# Side-chain swaps in a minibinder against an XRE-family HTH domain

The target was the XRE-family HTH domain of a DNA-binding transcriptional regulator from Eubacteriales.

Target sequence: MSQWLYQDYTIGSALKKLRTRAGLSQEQVASQLQIMNCNVSRAMYAQMETGSYGIRISVLVALKQIFKAEYEEFFVDLP

Starting binder: SKERIIRALKEFFDEIERLMKEYPEAWPRVPIIIHLFWEDDRLRLRTEAEPSSDEPERLEVVRRFREIAEELRRALQ

Predicted structure:
């Protein structure tokens, strides 16, 4: 677990937009992450949406697949 | 511009994902930190990548990562 992206801004608002577009609950996202061997609970994922400044690169890659998105969509809310 | 920065971030993570898939055994074993931060109203990049051993694939992952990071750093200037 040694590949991290840290930011001094959050991508939480973009995550919420992408999840809502995909029609998924936070629980469903966490379940899909666990199927993909990312150990992220619903509570952990909820914290990511509200303001986490660090994310494992593997989780970011998995979320791209779950949301069927491109990477630029995660950064649309840059300050 | 913001659109240029977002395009650069897209290219950066697309290349990272390709590197992960190209070296599925070595990638998880190379410590890497990507730090994106605002300074003087500009988005800046700090990276750390350390070979964890002298294995050829791990050295190549570090070399490729540093190359990809330099491309992003230039695009952010």
């Amino acid at each position: 677990m040694s590949q991290w992206l840290y930011q001094d801004y959050t991508i939480g608002s973009a995550l919420k937009k992408l999840r809502t577009r995909a029609g998924l609950s936070q629980e469903q996202v966490a379940s899909q992450l666990q199927i993909m061997n990312c150990n992220v609970s619903r509570a952990m994922y909820a914290q990511m949406e509200t303001g986490s400044y660090g994310i494992r690169i593997s989780v970011l890659v998995a979320l791209k697949q779950i949301f069927k998105a491109e990477y630029e969509e995660f950064f649309v809310d840059l300050p | 511009s913001k659109e240029r920065i977002i395009r650069a971030l897209k290219e950066f993570f697309d290349e990272i994902e390709r590197l992960m898939k190209e070296y599925p055994e070595a990638w998880p074993r190379v410590p890497i930190i990507i730090h994106l931060f605002w300074e003087d109203d500009r988005l800046r990049l700090r990276t750390e990548a350390e070979p964890s051993s002298d294995e050829p694939e791990r050295l190549e992952v570090v070399r490729r990562f540093r190359e990809i990071a330099e491309e992003l750093r230039r695009a952010l200037q």

All structures and binding effects here were computed, and experiments might tell a different story.

Trial 1. The starting binder, the first reference, received F13->V and L36->E. In its first helix, F13 had touched target L5, L60, Y71 and F75; in its first strand, L36 had also touched L5. Computed binding went down. E36 kept the backbone pairing and hydrogen-bonded to target Q7 and Y9, but neither new residue packed against L5. The polar bonds probably failed to repay that lost hydrophobic cover.

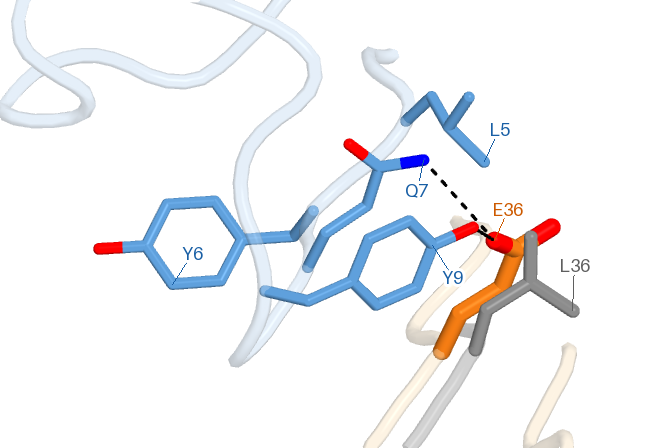
L36->E near target L5, Y6, Q7 and Y9, with the old side chain gray, the new one orange and target residues blue. Only one of the repeated predictions is pictured each time, with dashes for its possible hydrogen bonds; the text follows the consensus of the predictions, so the two can differ.

Trial 2. I6->L and F13->L changed the first helix, where I6 had rested on target E72 and F75, and F13 on L5, L60, Y71 and F75. The variant was a better predicted binder and became the reference. Both leucines kept those partners except L5, and binder D14 and W27 gained contacts with target Y71 and Q3, respectively. Leucine's preference for helices may have helped, though neither swap was tested alone.

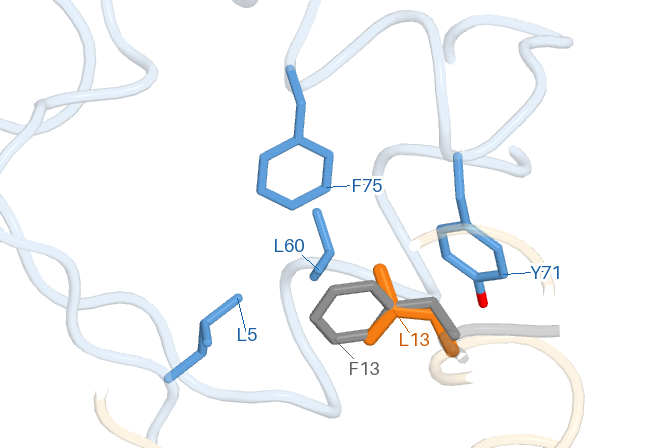
F13->L among target L5, L60, Y71 and F75.

Trial 3. Along the same helix came L9->F and I16->M. L9 had lain against target F75, while I16 had only grazed I57. The pair was predicted to destabilize the complex greatly. F9 added target L78 and M16 settled onto I57, but binder K2 lost its packing on L78, and binder W38 its backbone bond to target D8. The new side chains may have displaced useful contacts.

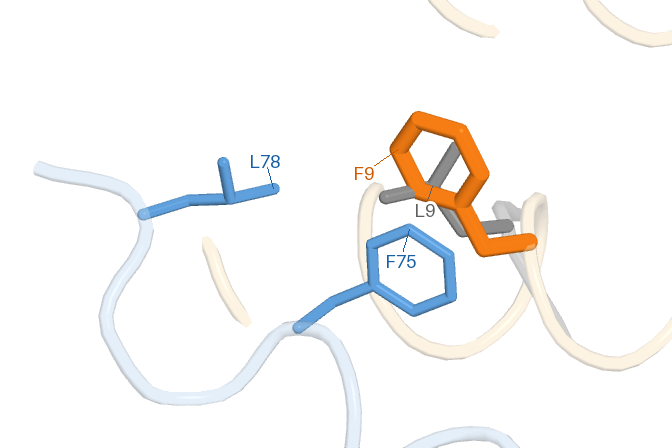
L9->F beside target F75 and L78.

Trial 4. I5->T replaced a helix residue that skimmed target L78, and W38->F a strand residue that touched target P79 and bonded through its backbone to D8. This design came out behind in the prediction. F38 contacted target Y9, L78 and P79, and its backbone bonded to Y6 instead of D8. That change, or threonine's poor fit to helices, could have been the cost.

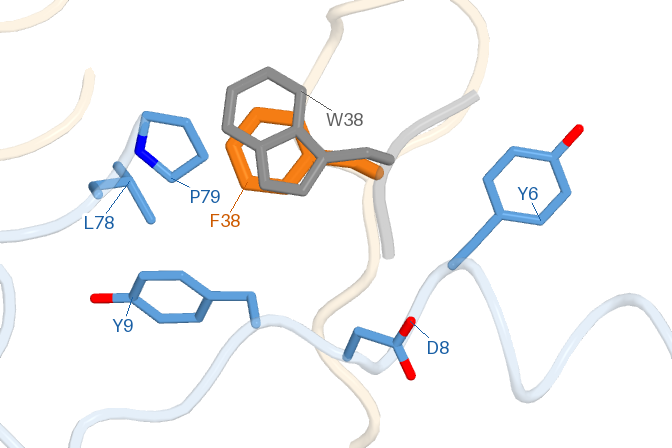
W38->F with target Y6, D8, Y9, L78 and P79.

Trial 5. E17->Q was paired with W38->F. On the helix, E17 had touched target V61 and hydrogen-bonded to Y71; W38 had engaged D8 and P79. The result was a poorer predicted binder. Q17 kept both contacts, while F38 again spread over target Y9, L78 and P79 without the D8 bond. The repeat cast suspicion on F38, although removing the charge at position 17 may also have mattered.

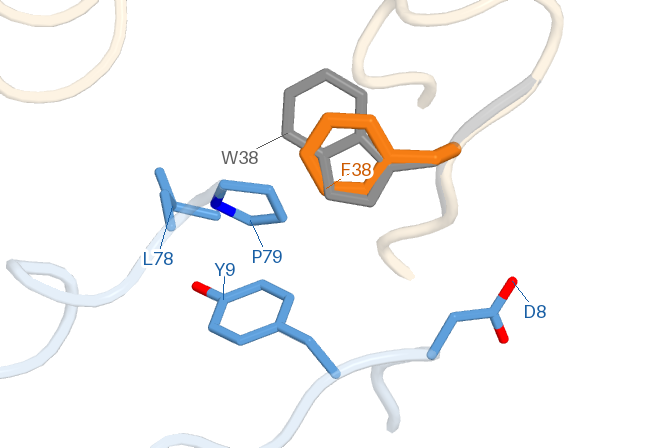
W38->F near target D8, Y9, L78 and P79.

Trial 6. D14->P and I16->K altered the middle of the first helix, where D14 had leaned on target Y71 and I16 had brushed I57. Computed binding fell steeply, and the binder could not be placed reliably. Proline lacks the amide hydrogen a helix needs, so distortion was a likely cause, perhaps compounded by a charge near hydrophobic I57.

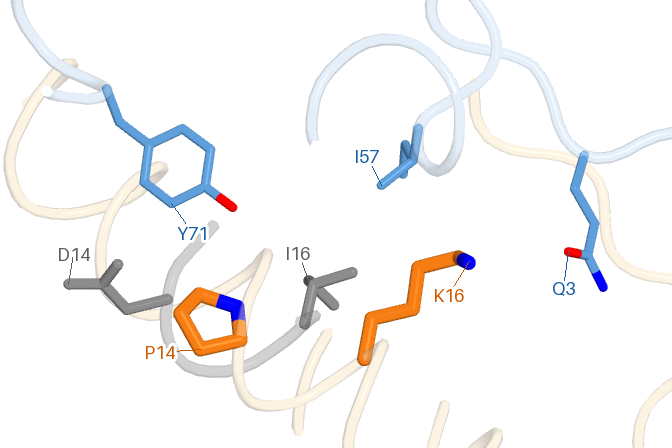
I16->K and D14->P with target Q3, I57 and Y71.

Trial 7. Next came P31->A in the first strand and S52->A in a loop. P31 had touched target M1, whereas S52 had no lasting partner. The swaps were predicted to be advantageous, and both entered the reference. A31 only grazed target M1 and S2, and A52 barely reached M1, so the contacts did not explain the gain.

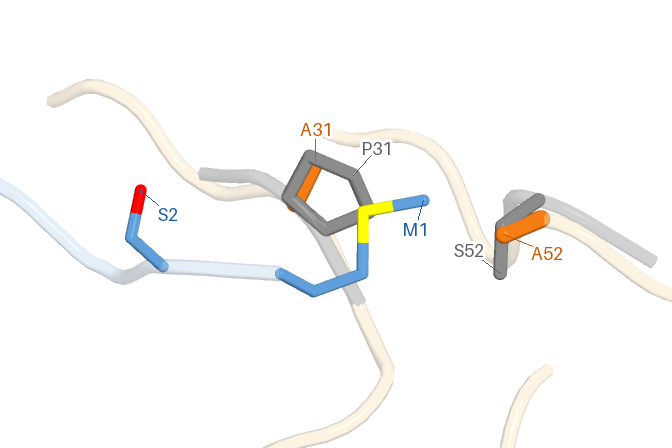
P31->A and S52->A near target M1 and S2.

Trial 8. D14->A accompanied I34->W. D14 had sat against target Y71, near the like charge of E70; I34 had paired its backbone with target W4 and Y6 and covered L5. The design fell far behind in the prediction. The binder shifted, with W34 losing that pairing and meeting target I55, R56 and I57, while A14 made no steady contact. Tryptophan was probably too large for the original site.

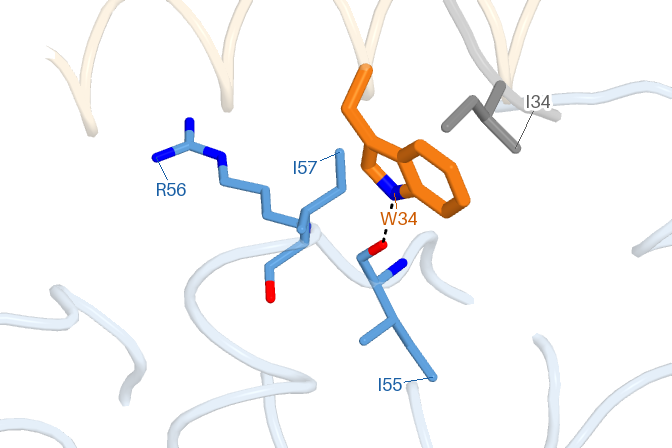
I34->W with target I55, R56 and I57, the old binder overlaid on the new pose.

Trial 9. M20->G and I33->M replaced a helix residue touching target V61 and a strand residue touching target Y6. Together they were predicted to be damaging. M33 still reached Y6, but G20 held nothing, and binder W27 lost its packing on target I57. Glycine plausibly left a gap and loosened the helix.

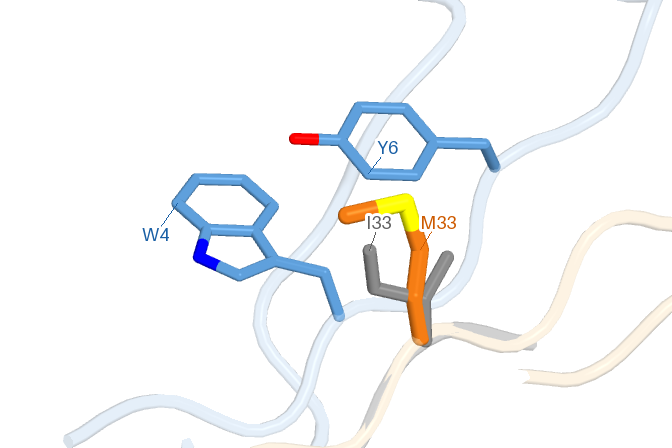
I33->M beside target W4 and Y6.

Trial 10. The first helix received L9->I and K10->P. L9 had contacted target F75, and K10 had lain along E70 and E72, forming a salt bridge with E70. Computed binding declined. I9 retained F75 and P10 touched target Y71 and E72, but the bridge disappeared, as did binder K2's bond to the target V76 backbone. Lost charge pairing and helix strain were both plausible causes.

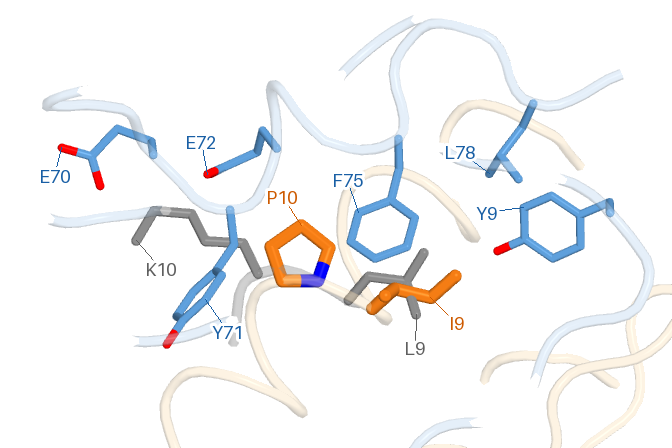
K10->P and L9->I with target E70, Y71, E72 and F75.

Trial 11. L13->F was combined with P28->E in the second helix. L13 had touched target L60, Y71 and F75, and the P28 backbone had bonded to target Q3. The pair was predicted to be tolerated, with no clear change, so the reference stayed. F13 regained target L5, while E28 lost the bond and only skimmed M1, Q3 and R56. The effects were presumably small or offsetting.

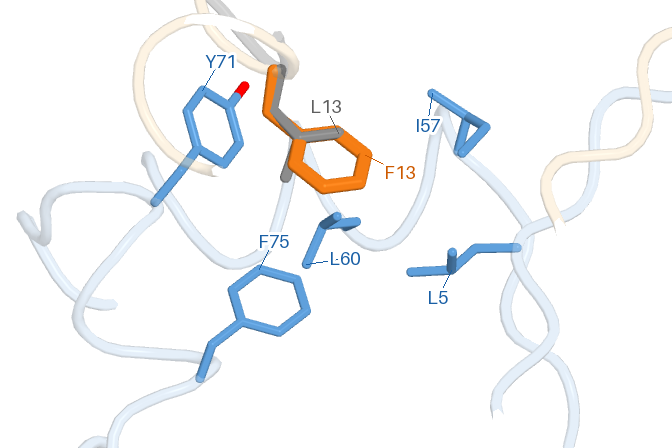
L13->F among target L5, I57, L60, Y71 and F75.

Trial 12. M20->I and R29->L changed one residue in each of the first two helices. M20 had rested on target V61, and R29 had scarcely reached M1 and Q3. This was a much poorer predicted binder, with no dependable bound arrangement. Beta-branching within a helix or the loss of a probably exposed charge might have contributed, but there were no contacts to judge by.

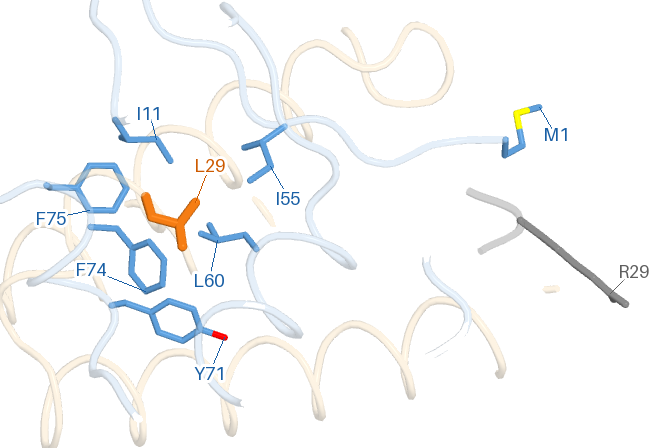
R29->L, with the variant overlaid on the earlier pose and target residues including M1, I55 and L60.

Trial 13. E17->Y and L36->F introduced two aromatic rings. E17 had touched target V61, formed a salt bridge with K64 and hydrogen-bonded to Y71; L36 had covered target L5 while pairing with Y6 and D8. The swaps were predicted to be severely damaging, and the binding geometry became uncertain. Tyrosine could not supply the salt bridge, and phenylalanine may have crowded the paired strands.

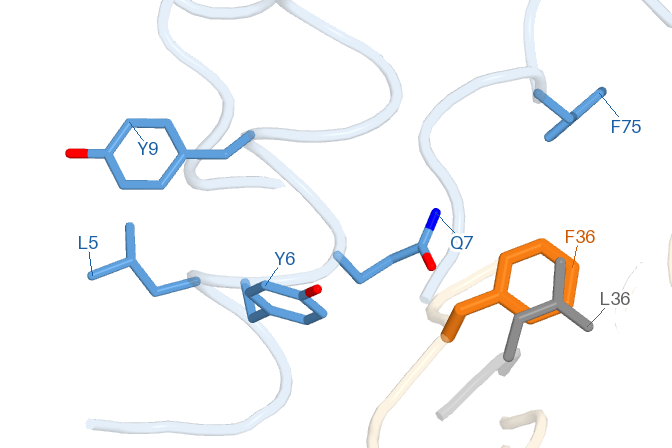
L36->F near target L5, Y6, Q7, Y9 and F75.

Trial 14. L6->F and M20->E lay toward opposite ends of the first helix, where L6 had contacted target F75 and M20 target V61. Computed binding dropped sharply. No trustworthy placement emerged, but a bulky ring against F75 or a carboxylate against nonpolar V61 could each have unseated the helix.

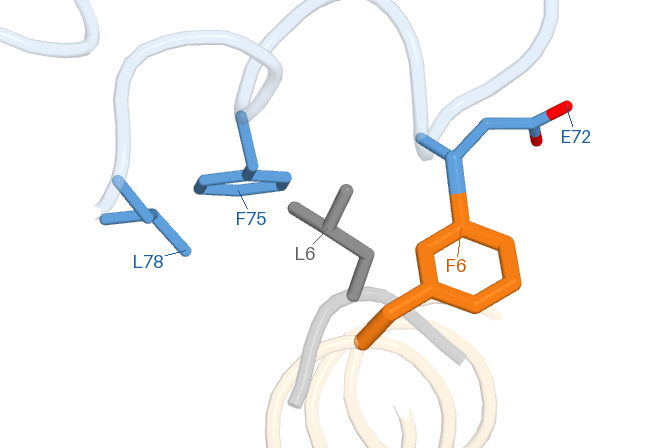
L6->F beside target E72, F75 and L78.

Trial 15. The second helix received W27->A and P28->Q. W27 had packed against target Q3 and I57, and both old residues had hydrogen-bonded to Q3. The variant came out far behind in the prediction. A27 kept only its backbone bond, and Q28 merely brushed target M1 and Q3. Losing the indole seemed the likelier cause, since replacing P28 had been tolerated in trial 11.

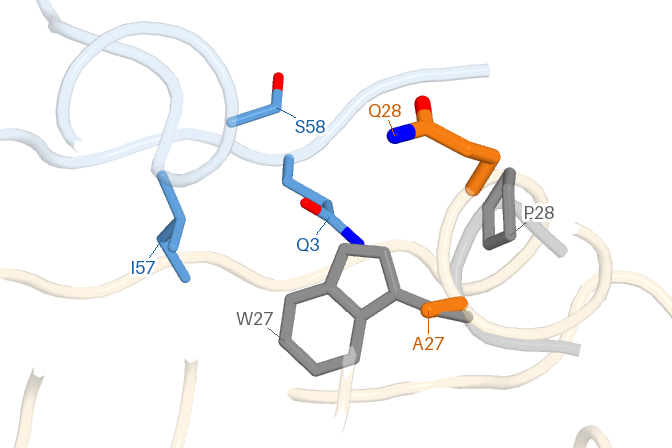
W27->A and P28->Q with target Q3, I57 and S58.

Trial 16. P28->E was tried with W38->H. The backbones of P28 and W38 had bonded to target Q3 and D8, respectively. The pair was predicted to stabilize the complex, and this design became the reference. H38 kept the backbone bond, added another hydrogen bond to D8 and packed against target Y9 and P79, while E28 made only glancing contacts. Binder F37 and L43 also gained target D8 and L78, respectively. A compact polar ring may have suited this partly acidic patch, though its effect was not isolated.

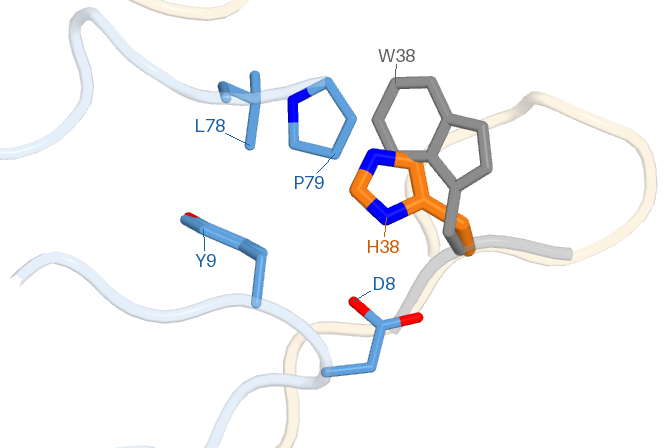
W38->H with target D8, Y9, L78 and P79.

Trial 17. L36->N and F37->Y changed neighbors in the first strand. L36 had covered target L5 and paired with Y6 and D8, and F37 had touched D8. Computed binding went far down, leaving no credible bound model. Asparagine, polar and a weak strand former, seemed a more likely cause than tyrosine's added hydroxyl.

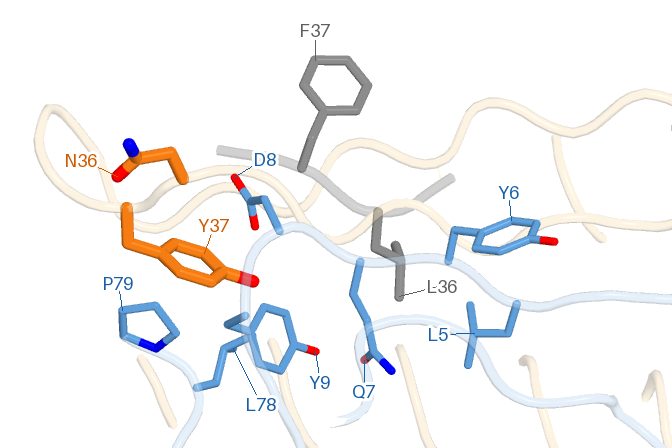
L36->N and F37->Y overlaid on the earlier pose, near target L5, Y6, Q7, D8 and Y9.

Trial 18. L13->F and E28->P restored two starting residues. L13 had contacted target L60, Y71 and F75, while E28 had grazed M1, Q3 and R56. The design came out about level in the prediction, and the reference was kept. F13 recovered target L5 and P28 its backbone bond to Q3. Together with trial 11, this suggested that neither contact added much.

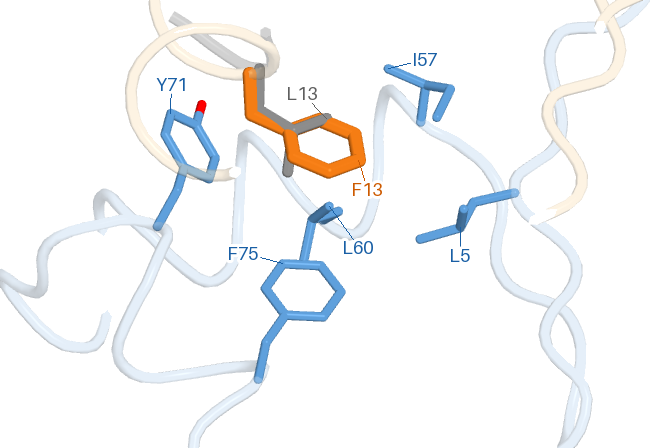
L13->F near target L5, I57, L60, Y71 and F75.

Trial 19. The first strand received L36->H and H38->M. L36 had packed against target L5 and paired with Y6 and D8; H38 had bonded to D8 and touched Y9 and P79. The variant was a far poorer predicted binder and could not be positioned with confidence. Histidine may have been too polar beside L5, and methionine could hardly replace histidine's hydrogen bonding.

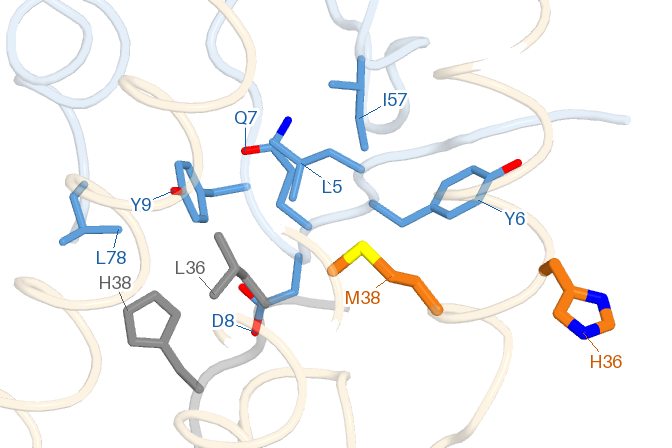
H38->M and L36->H overlaid on the earlier pose, near target L5, Y6, D8 and Y9.

The best design was the reference from trial 16, carrying I6->L, F13->L, P28->E, P31->A, W38->H and S52->A. It was a far better predicted binder than the start, and its interface was modelled with confidence.

Final binder: SKERILRALKEFLDEIERLMKEYPEAWERVAIIIHLFHEDDRLRLRTEAEPASDEPERLEVVRRFREIAEELRRALQ

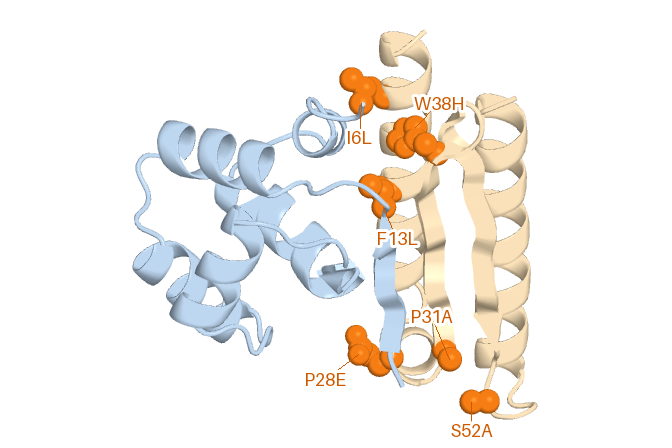
The final complex, with the target pale blue, the binder pale orange and side chains that differ from the start as orange spheres.

The predictions favored a binder that paired a strand with the target's N-terminal strand and laid a helix across its hydrophobic face. Binder I32, I34 and L36 supplied backbone bonds to target S2, W4, Y6 and D8. Medium-sized aliphatic side chains at 34 and 36 covered target L5, and every variant replacing either fared worse, though always alongside another swap. At binder position 38, the favored design had histidine bonding to target D8; both phenylalanine variants fell behind.

On the helix, the predictions favored leucines at 6 and 9 against target F75, leucine or phenylalanine at 13, and methionine at 20 against target V61. Binder K10 and E17 complemented target E70 and K64, binder K2 held the target's C-terminal backbone, and binder W27 spanned target Q3 and I57. Position 28 accepted proline or glutamate, and the alanines at 31 and 52 were favored together for unclear reasons. The predictions argued against proline within the first helix, larger rings at 6, 9, 34 or 36, polar residues at 20 or 36, and stripping the side chain from 20 or 27.